The binder covered a patchwork of loops and short helices on a DUF1569 domain-containing protein from Terriglobus. A largely polar stretch, N19 to H24, lay between the D89 to P92 loop and a surface running from P55 to A79. The binder was an antibody Fv, numbered sequentially along each chain. All structures and binding outcomes here were computed, and none was measured.

Target: MTAAQAVCHMTDSLLYGLNRRTIHTRIKPPLPVGVYKWLALNFPTKWPKGVPTTPEMKQGVGGTPPAEFQCDREALLQALDAFAANREDWPPHPIFAGMTTGEWHRWAWLHTDHHLRQFGR

Starting Fv: VH: QVQLQQSGPGLVKPSQTLSLTCGISGDSITTSGVEWNWLRQSPSRGLEWLGRTKYSSKWYNDYAVSMKSRITINPDTSRNQFSLQLNSVTPEDTAVYYCARMADYYSEDTVIIKVVWGRGTLVTVSS VL: QSVLTQPPSASGTPGQRVTISCSGSSSNIFSVRFNWYQQVPGKPPKLLIYYHNKRPSGVSDRFSGSKSGTSASLAISGLQSEDEADYYCEALQVLPYNWVFGGGTKLTVL

Computed backbone of the complex, before any changes:
Amino acid sequence: MTAAQAVCHMTDSLLYGLNRRTIHTRIKPPLPVGVYKWLALNFPTKWPKGVPTTPEMKQGVGGTPPAEFQCDREALLQALDAFAANREDWPPHPIFAGMTTGEWHRWAWLHTDHHLRQFGR
Amino acid sequence: QVQLQQSGPGLVKPSQTLSLTCGISGDSITTSGVEWNWLRQSPSRGLEWLGRTKYSSKWYNDYAVSMKSRITINPDTSRNQFSLQLNSVTPEDTAVYYCARMADYYSEDTVIIKVVWGRGTLVTVSS
Amino acid sequence: QSVLTQPPSASGTPGQRVTISCSGSSSNIFSVRFNWYQQVPGKPPKLLIYYHNKRPSGVSDRFSGSKSGTSASLAISGLQSEDEADYYCEALQVLPYNWVFGGGTKLTVL
Repeated sequence: MTAAQAVCHMTDSLLYGLNRRTIHTRIKPPLPVGVYKWLALNFPTKWPKGVPTTPEMKQGVGGTPPAEFQCDREALLQALDAFAANREDWPPHPIFAGMTTGEWHRWAWLHTDHHLRQFGR
Repeated sequence: QVQLQQSGPGLVKPSQTLSLTCGISGDSITTSGVEWNWLRQSPSRGLEWLGRTKYSSKWYNDYAVSMKSRITINPDTSRNQFSLQLNSVTPEDTAVYYCARMADYYSEDTVIIKVVWGRGTLVTVSS
Repeated sequence: QSVLTQPPSASGTPGQRVTISCSGSSSNIFSVRFNWYQQVPGKPPKLLIYYHNKRPSGVSDRFSGSKSGTSASLAISGLQSEDEADYYCEALQVLPYNWVFGGGTKLTVL
């Protein structure tokens, strides 16, 4: 996934949490959902490579393709601002199912960090 | 196979509430992955999106920024329909109003989008 | 407010190829795909192209779409008299959520 694609992917993921995108596909975790959610959000290590992405969000399938980098970057920044301000009406997460506002905000930080590490080492 | 049946008055007086209903056949209003939209079209403004409702564990609504203070879209699961209410209308709200169903479908490497439009309802706002 | 700009009209003769442009500016931030709609007078719009270049079932392969940056293009090859219609591009505005339509292009078949 290129840097431009990663920017669009992060934006799409935030837009799903804001109900601007629809995801039907669920991803079955390797552990009970509650345990898996707690580990992913609270255990202090970086997320492993190859975390699955639903077809709706996958670059090359349902993911929004890059347009111009400056426009894609601005879209990400606007989505981050709106996401940080959101406090309610959260959809179920494709892996973790129901999440609170705190859990969604924690997820957004970890998800963004995960993708940015792929380009910053 | 999905069809949308629009109903509502064609004439509304200024300052009153425009109210339209869109009935759904061949699908359920609670079908996951479906957006239920209202749009309008006039010669001066062209096509305009007004808002949507969708069901995903609960109801989610979005409205055009220019309409937020005046618009309400309500799903009705018992009648399998959704409505539009637009308050405080003026002659600039004269348009053909459409309801539309947008659905997307994904497989491992394919995306399909289907959009079904109602026939339209001309609403004239005039004294 | 975001704007998609289309030429107000286009024309061609039967058998020709015609293109219709849809231009967004860099100040119009779109993180979503371009769609195209065909509207015959007196009827509702009909989805013609989605995700820039994909055709719904039942749409002729004479219709094709492409994008470049924040702009899209609809091409109609082998022009036929029934292609005479209005054509609208549409893109999803990210925030606030909005379907953004171009002003439409009236295609005349000479």

## Design 1: light-chain F30H

F30 sat in CDR-L1, with no assignable contacts because the starting Fv had no reliable docked position. Owing to F30H, the predicted complex weakened. The variant could not be placed either, leaving the cause unclear.

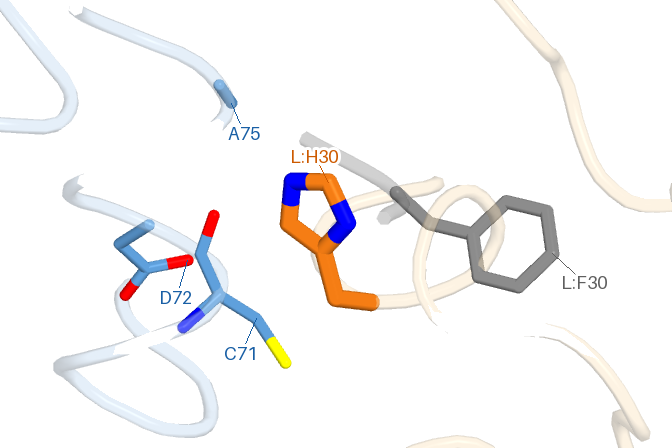
Light-chain F30H near target C71, D72 and A75, with the old side chain gray, the new one orange and target residues blue. These views use one predicted model apiece and draw its polar contacts as dashes; some don't hold up in repeat predictions, and the text doesn't count them.

## Design 2: heavy-chain K54T + E108I, light-chain Y97Q

These swaps in CDR-H2, H3 and L3 removed charges and an aromatic ring, all without known partners. The variant's predicted affinity came out behind the starting design. Docking remained uncertain, and no single swap could be blamed.

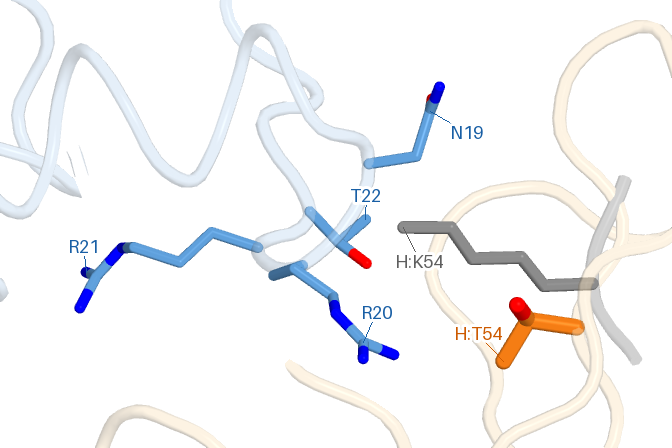
Heavy-chain K54T near target N19 to T22.

## Design 3: heavy-chain S32D

S32, in CDR-H1, also had no established partner. The S32D change was about neutral for predicted binding. The added acid brought no defined binding mode, and the starting Fv remained the current lead.

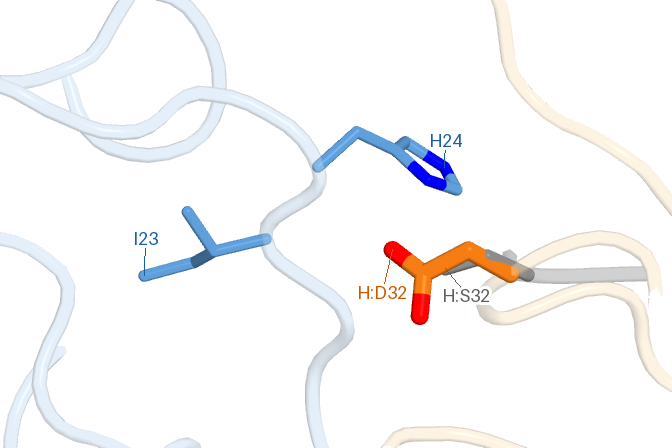
Heavy-chain S32D near target I23 and H24.

## Design 4: heavy-chain S56N

S56 lay in CDR-H2, its contacts likewise unknown. The model said S56N strengthened the interface, making this the current lead. The Fv now docked credibly, with N56 hydrogen-bonding to target Y16 and R26 and resting against P92. An amide reaches farther than a serine hydroxyl and both donates and accepts hydrogen bonds, which probably suited these polar partners.

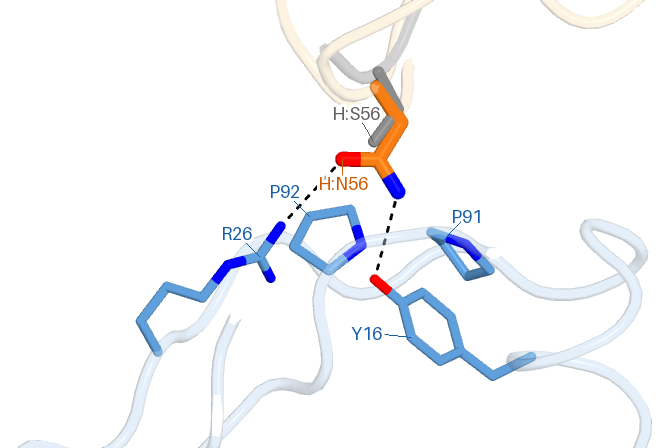
Heavy-chain S56N near target Y16, R26, P91 and P92.

## Design 5: heavy-chain Y60K

Y60, in CDR-H2, lay against target N19 and D89 and hydrogen-bonded to the backbone of D89 and W90. With Y60K, the modelled complex seemed far more loosely bound. Reliable docking was lost. Lysine might have paired with D89, but a flexible chain apparently could not replace the flat ring.

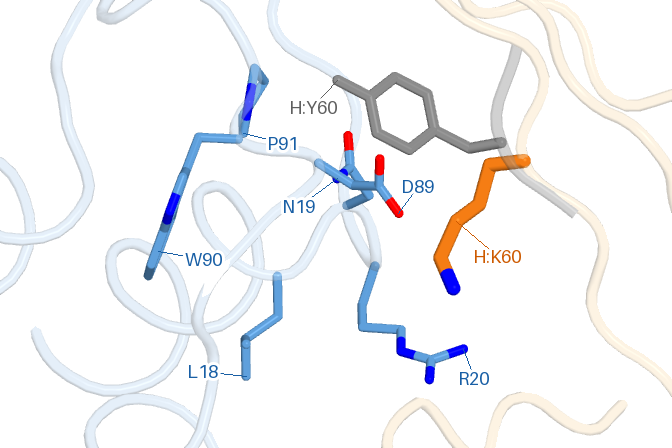
Heavy-chain Y60K near target N19, D89, W90 and P91.

## Design 6: heavy-chain G33L + Y60T + D104T

Alongside Y60, this design changed G33 in CDR-H1, which grazed target T22 and H24, and D104 in CDR-H3, which hydrogen-bonded to H24. Owing to these swaps, the predicted complex weakened sharply. No dependable placement survived. Losing the ring might have sufficed, though crowding from leucine or removal of the aspartate could have contributed.

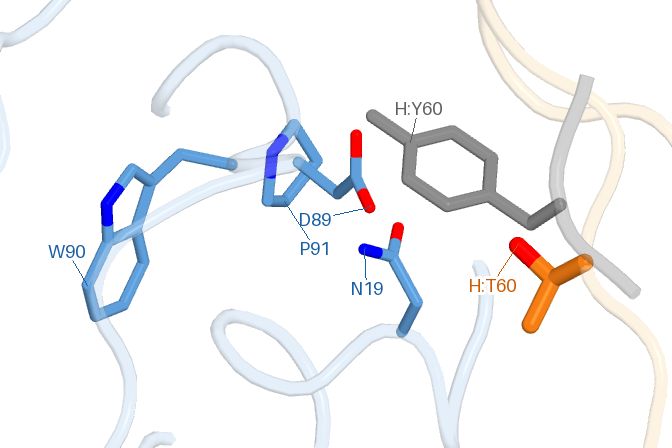
Heavy-chain Y60T near target N19 and D89 to P91.

## Design 7: light-chain Y51H

Y51, in CDR-L2, only brushed target G62. The variant's predicted affinity came out about even with the current lead. H51 made no lasting contact, suggesting that little depended on this tyrosine at that stage. The swap was not kept.

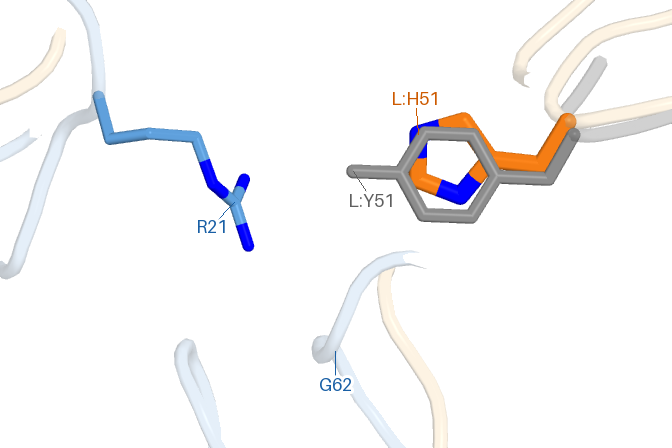
Light-chain Y51H near target R21 and G62.

## Design 8: heavy-chain G33S + K54Y + Y60S

K54 touched target N19 and hydrogen-bonded to its backbone, while G33 bordered T22 and H24, and Y60 lay across N19 and D89. The combined change hurt predicted binding badly. The Fv lost its defined position, plausibly because both CDR-H2 contacts with N19 were disturbed, although the swaps could not be separated.

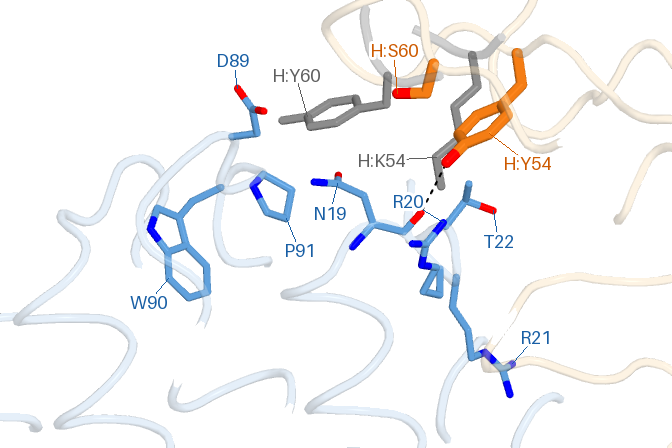
Heavy-chain K54Y + Y60S near target N19 to T22 and D89 to P91.

## Design 9: heavy-chain Y106D, light-chain S27V + N28T

Y106, in CDR-H3, rested on target P55, E56 and G62. In CDR-L1, S27 had no regular partner and N28 grazed C71. The model said these swaps greatly weakened the interface. Docking became unreliable. Y106D was the likeliest cause, since it removed a broad ring and introduced negative charge near E56, but it was never tested alone.

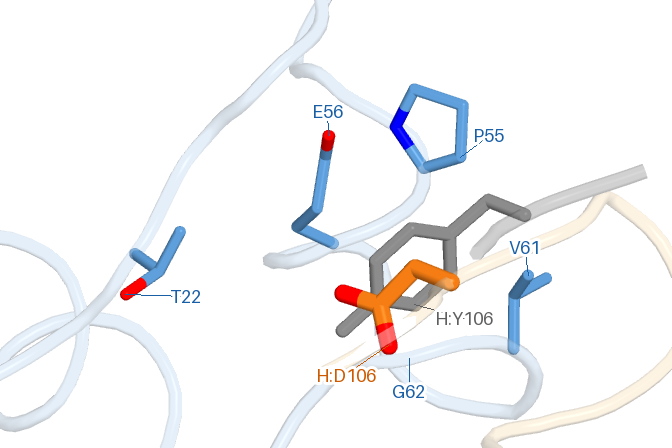
Heavy-chain Y106D near target P55, E56, V61 and G62.

## Design 10: heavy-chain Y60F + Y106F

Both tyrosines lost their hydroxyls: Y60 beside target N19, D89 and W90, and Y106 over P55, E56 and G62. With these swaps, the modelled complex seemed about as tightly bound, and the current lead stayed.

F60 gave up the backbone hydrogen bonds but contacted N19, D89, W90 and P91, while F106 kept the same partners. Set beside the Y60K result, this suggested that the ring mattered more than the hydroxyl.

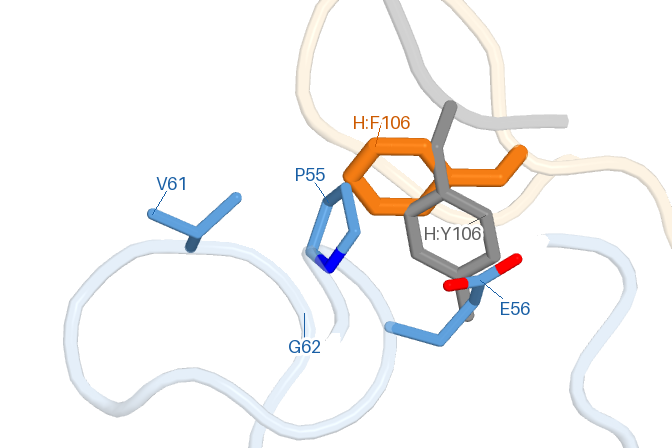
Heavy-chain Y106F near target P55, E56, V61 and G62.

## Design 11: heavy-chain R52N + N56D, light-chain S26G + N28D

In CDR-H2, R52 hydrogen-bonded to the target's N19 backbone, and N56 to Y16 and R26. Light-chain S26 and N28 both skimmed C71. Owing to the combined swaps, the predicted complex weakened greatly. It had no trustworthy arrangement. Aspartate might have suited R26, but it lacks asparagine's hydrogen-bond donor, and shortening R52 could have mattered as much.

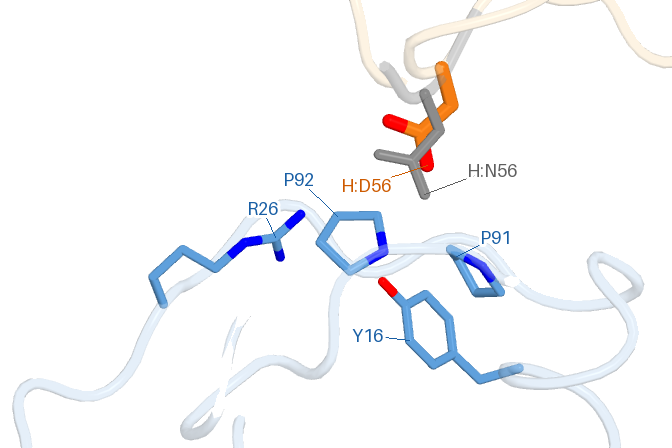
Heavy-chain N56D near target Y16, R26, P91 and P92.

## Design 12: heavy-chain K54R, light-chain F30H + V94I + P96E

K54 engaged target N19. In CDR-L3, V94 touched L15 and its backbone hydrogen-bonded to R20. Neither F30 nor P96 had a consistent partner. The variant's predicted affinity came out ahead, and it became the current lead.

R54 kept the N19 backbone bond, I94 still touched L15, and E96 stayed unengaged. H30 hydrogen-bonded to the C71 backbone and lay against C71 and A75. Histidine can donate a hydrogen bond where phenylalanine cannot, but F30H alone had fared worse in the starting Fv, so any benefit probably depended on context.

Elsewhere, heavy-chain E35 gained a hydrogen bond to T22, while light-chain L95 reached A75 and took over the backbone bond to R20. The heavy-chain contacts from R52 to N19, D62 to R20 and Y60's ring to D89 disappeared.

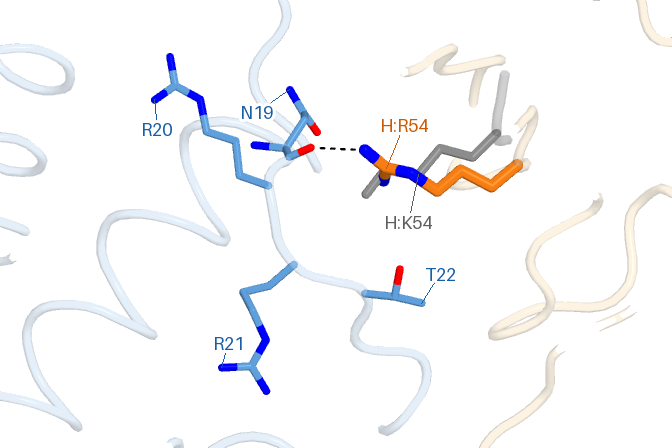
Heavy-chain K54R near target N19 to T22.

## Design 13: heavy-chain S32N + G33S + R54Q, light-chain Y97L

S32 and G33 lightly touched target H24, with G33 also near T22, and R54 bonded to the N19 backbone. Y97 lay along R20 and R21 and hydrogen-bonded to T22's side chain and backbone. This change hurt predicted binding severely. No convincing placement remained. Leucine offers neither a flat ring nor a hydroxyl, making Y97L a plausible cause, though every swap bordered this same loop.

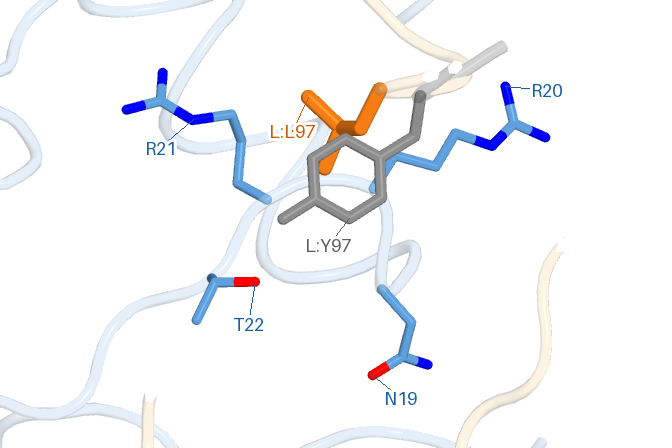
Light-chain Y97L, laid onto the earlier design's pose, near target N19 to T22.

## Design 14: heavy-chain W59F, light-chain Q93L

Neither W59 in CDR-H2 nor Q93 in CDR-L3 consistently touched the target. The model said the pair strengthened the interface, and both were carried forward.

The new residues made no lasting contact either, so the effect was presumably indirect. Heavy-chain R54 added a bond to the R21 backbone, E35 settled against T22, and the E108 backbone bonded to target K58. Light-chain R33 lost its bond to G62.

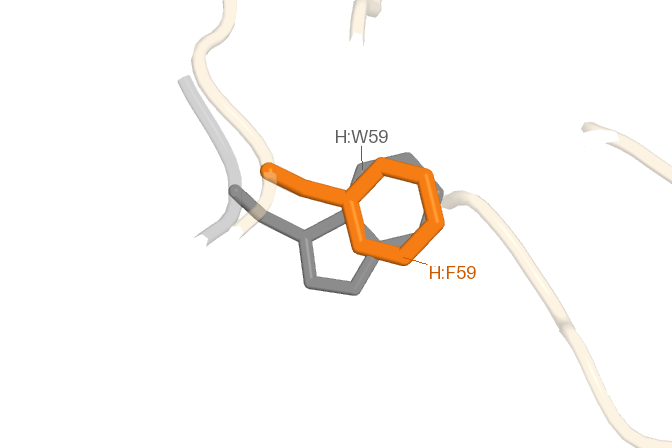
Heavy-chain W59F, with no target residue close enough to draw.

## Design 15: heavy-chain T31K + I112S, light-chain I29P

T31 in CDR-H1, I112 in CDR-H3 and I29 in CDR-L1 all lacked stable target contacts. With these swaps, the modelled complex seemed more tightly bound, giving a new current lead.

Only P29 engaged the target, resting on C71, and its ring may have stiffened CDR-L1. Heavy-chain D109 formed a salt bridge with target K58 as the E108 bond disappeared, and light-chain I94 left L15. No swap could be credited individually.

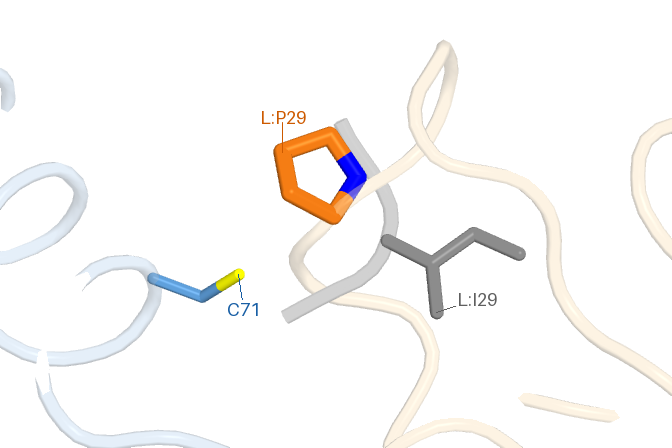
Light-chain I29P near target C71.

## What the predictions favored

Design 15 was best overall, carrying heavy-chain T31K + K54R + S56N + W59F + I112S and light-chain I29P + F30H + Q93L + V94I + P96E. Its predicted binding was far better than the starting Fv's, although confidence in the interface was only moderate.

Final Fv: VH: QVQLQQSGPGLVKPSQTLSLTCGISGDSITKSGVEWNWLRQSPSRGLEWLGRTRYNSKFYNDYAVSMKSRITINPDTSRNQFSLQLNSVTPEDTAVYYCARMADYYSEDTVSIKVVWGRGTLVTVSS VL: QSVLTQPPSASGTPGQRVTISCSGSSSNPHSVRFNWYQQVPGKPPKLLIYYHNKRPSGVSDRFSGSKSGTSASLAISGLQSEDEADYYCEALLILEYNWVFGGGTKLTVL

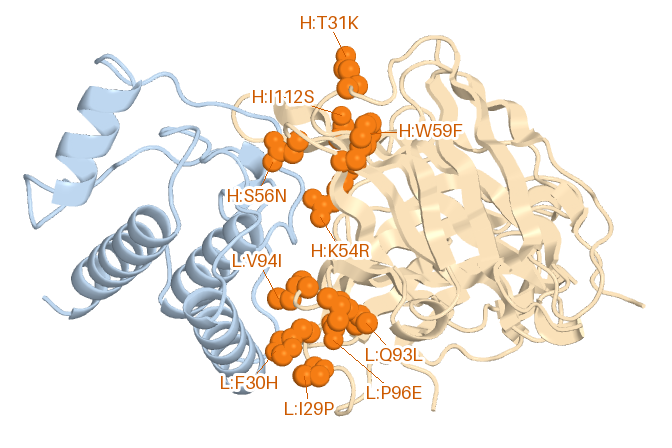
The final complex, with the target pale blue, the binder pale orange and side chains that differ from the start as orange spheres.

The predictions favored polar partners for the target's N19 to T22 loop: heavy-chain R54 for its backbone, and heavy-chain E35 and light-chain Y97 for T22. The clearest single gain was the amide at heavy-chain 56, beside Y16 and P92. Heavy-chain 60 and 106 suited aromatic rings, with phenylalanine tolerated.

Around these, the final model paired heavy-chain K58 with target D89, and heavy-chain D109 with target K58. Light-chain P29 and H30 covered C71, though their support came only from combined swaps.

The predictions argued most directly against losing the ring at heavy-chain 60. With less certainty, they also disfavored aspartate at heavy-chain 56 or 106, enlarging heavy-chain G33, removing the positive charge at heavy-chain 54, and replacing light-chain Y97.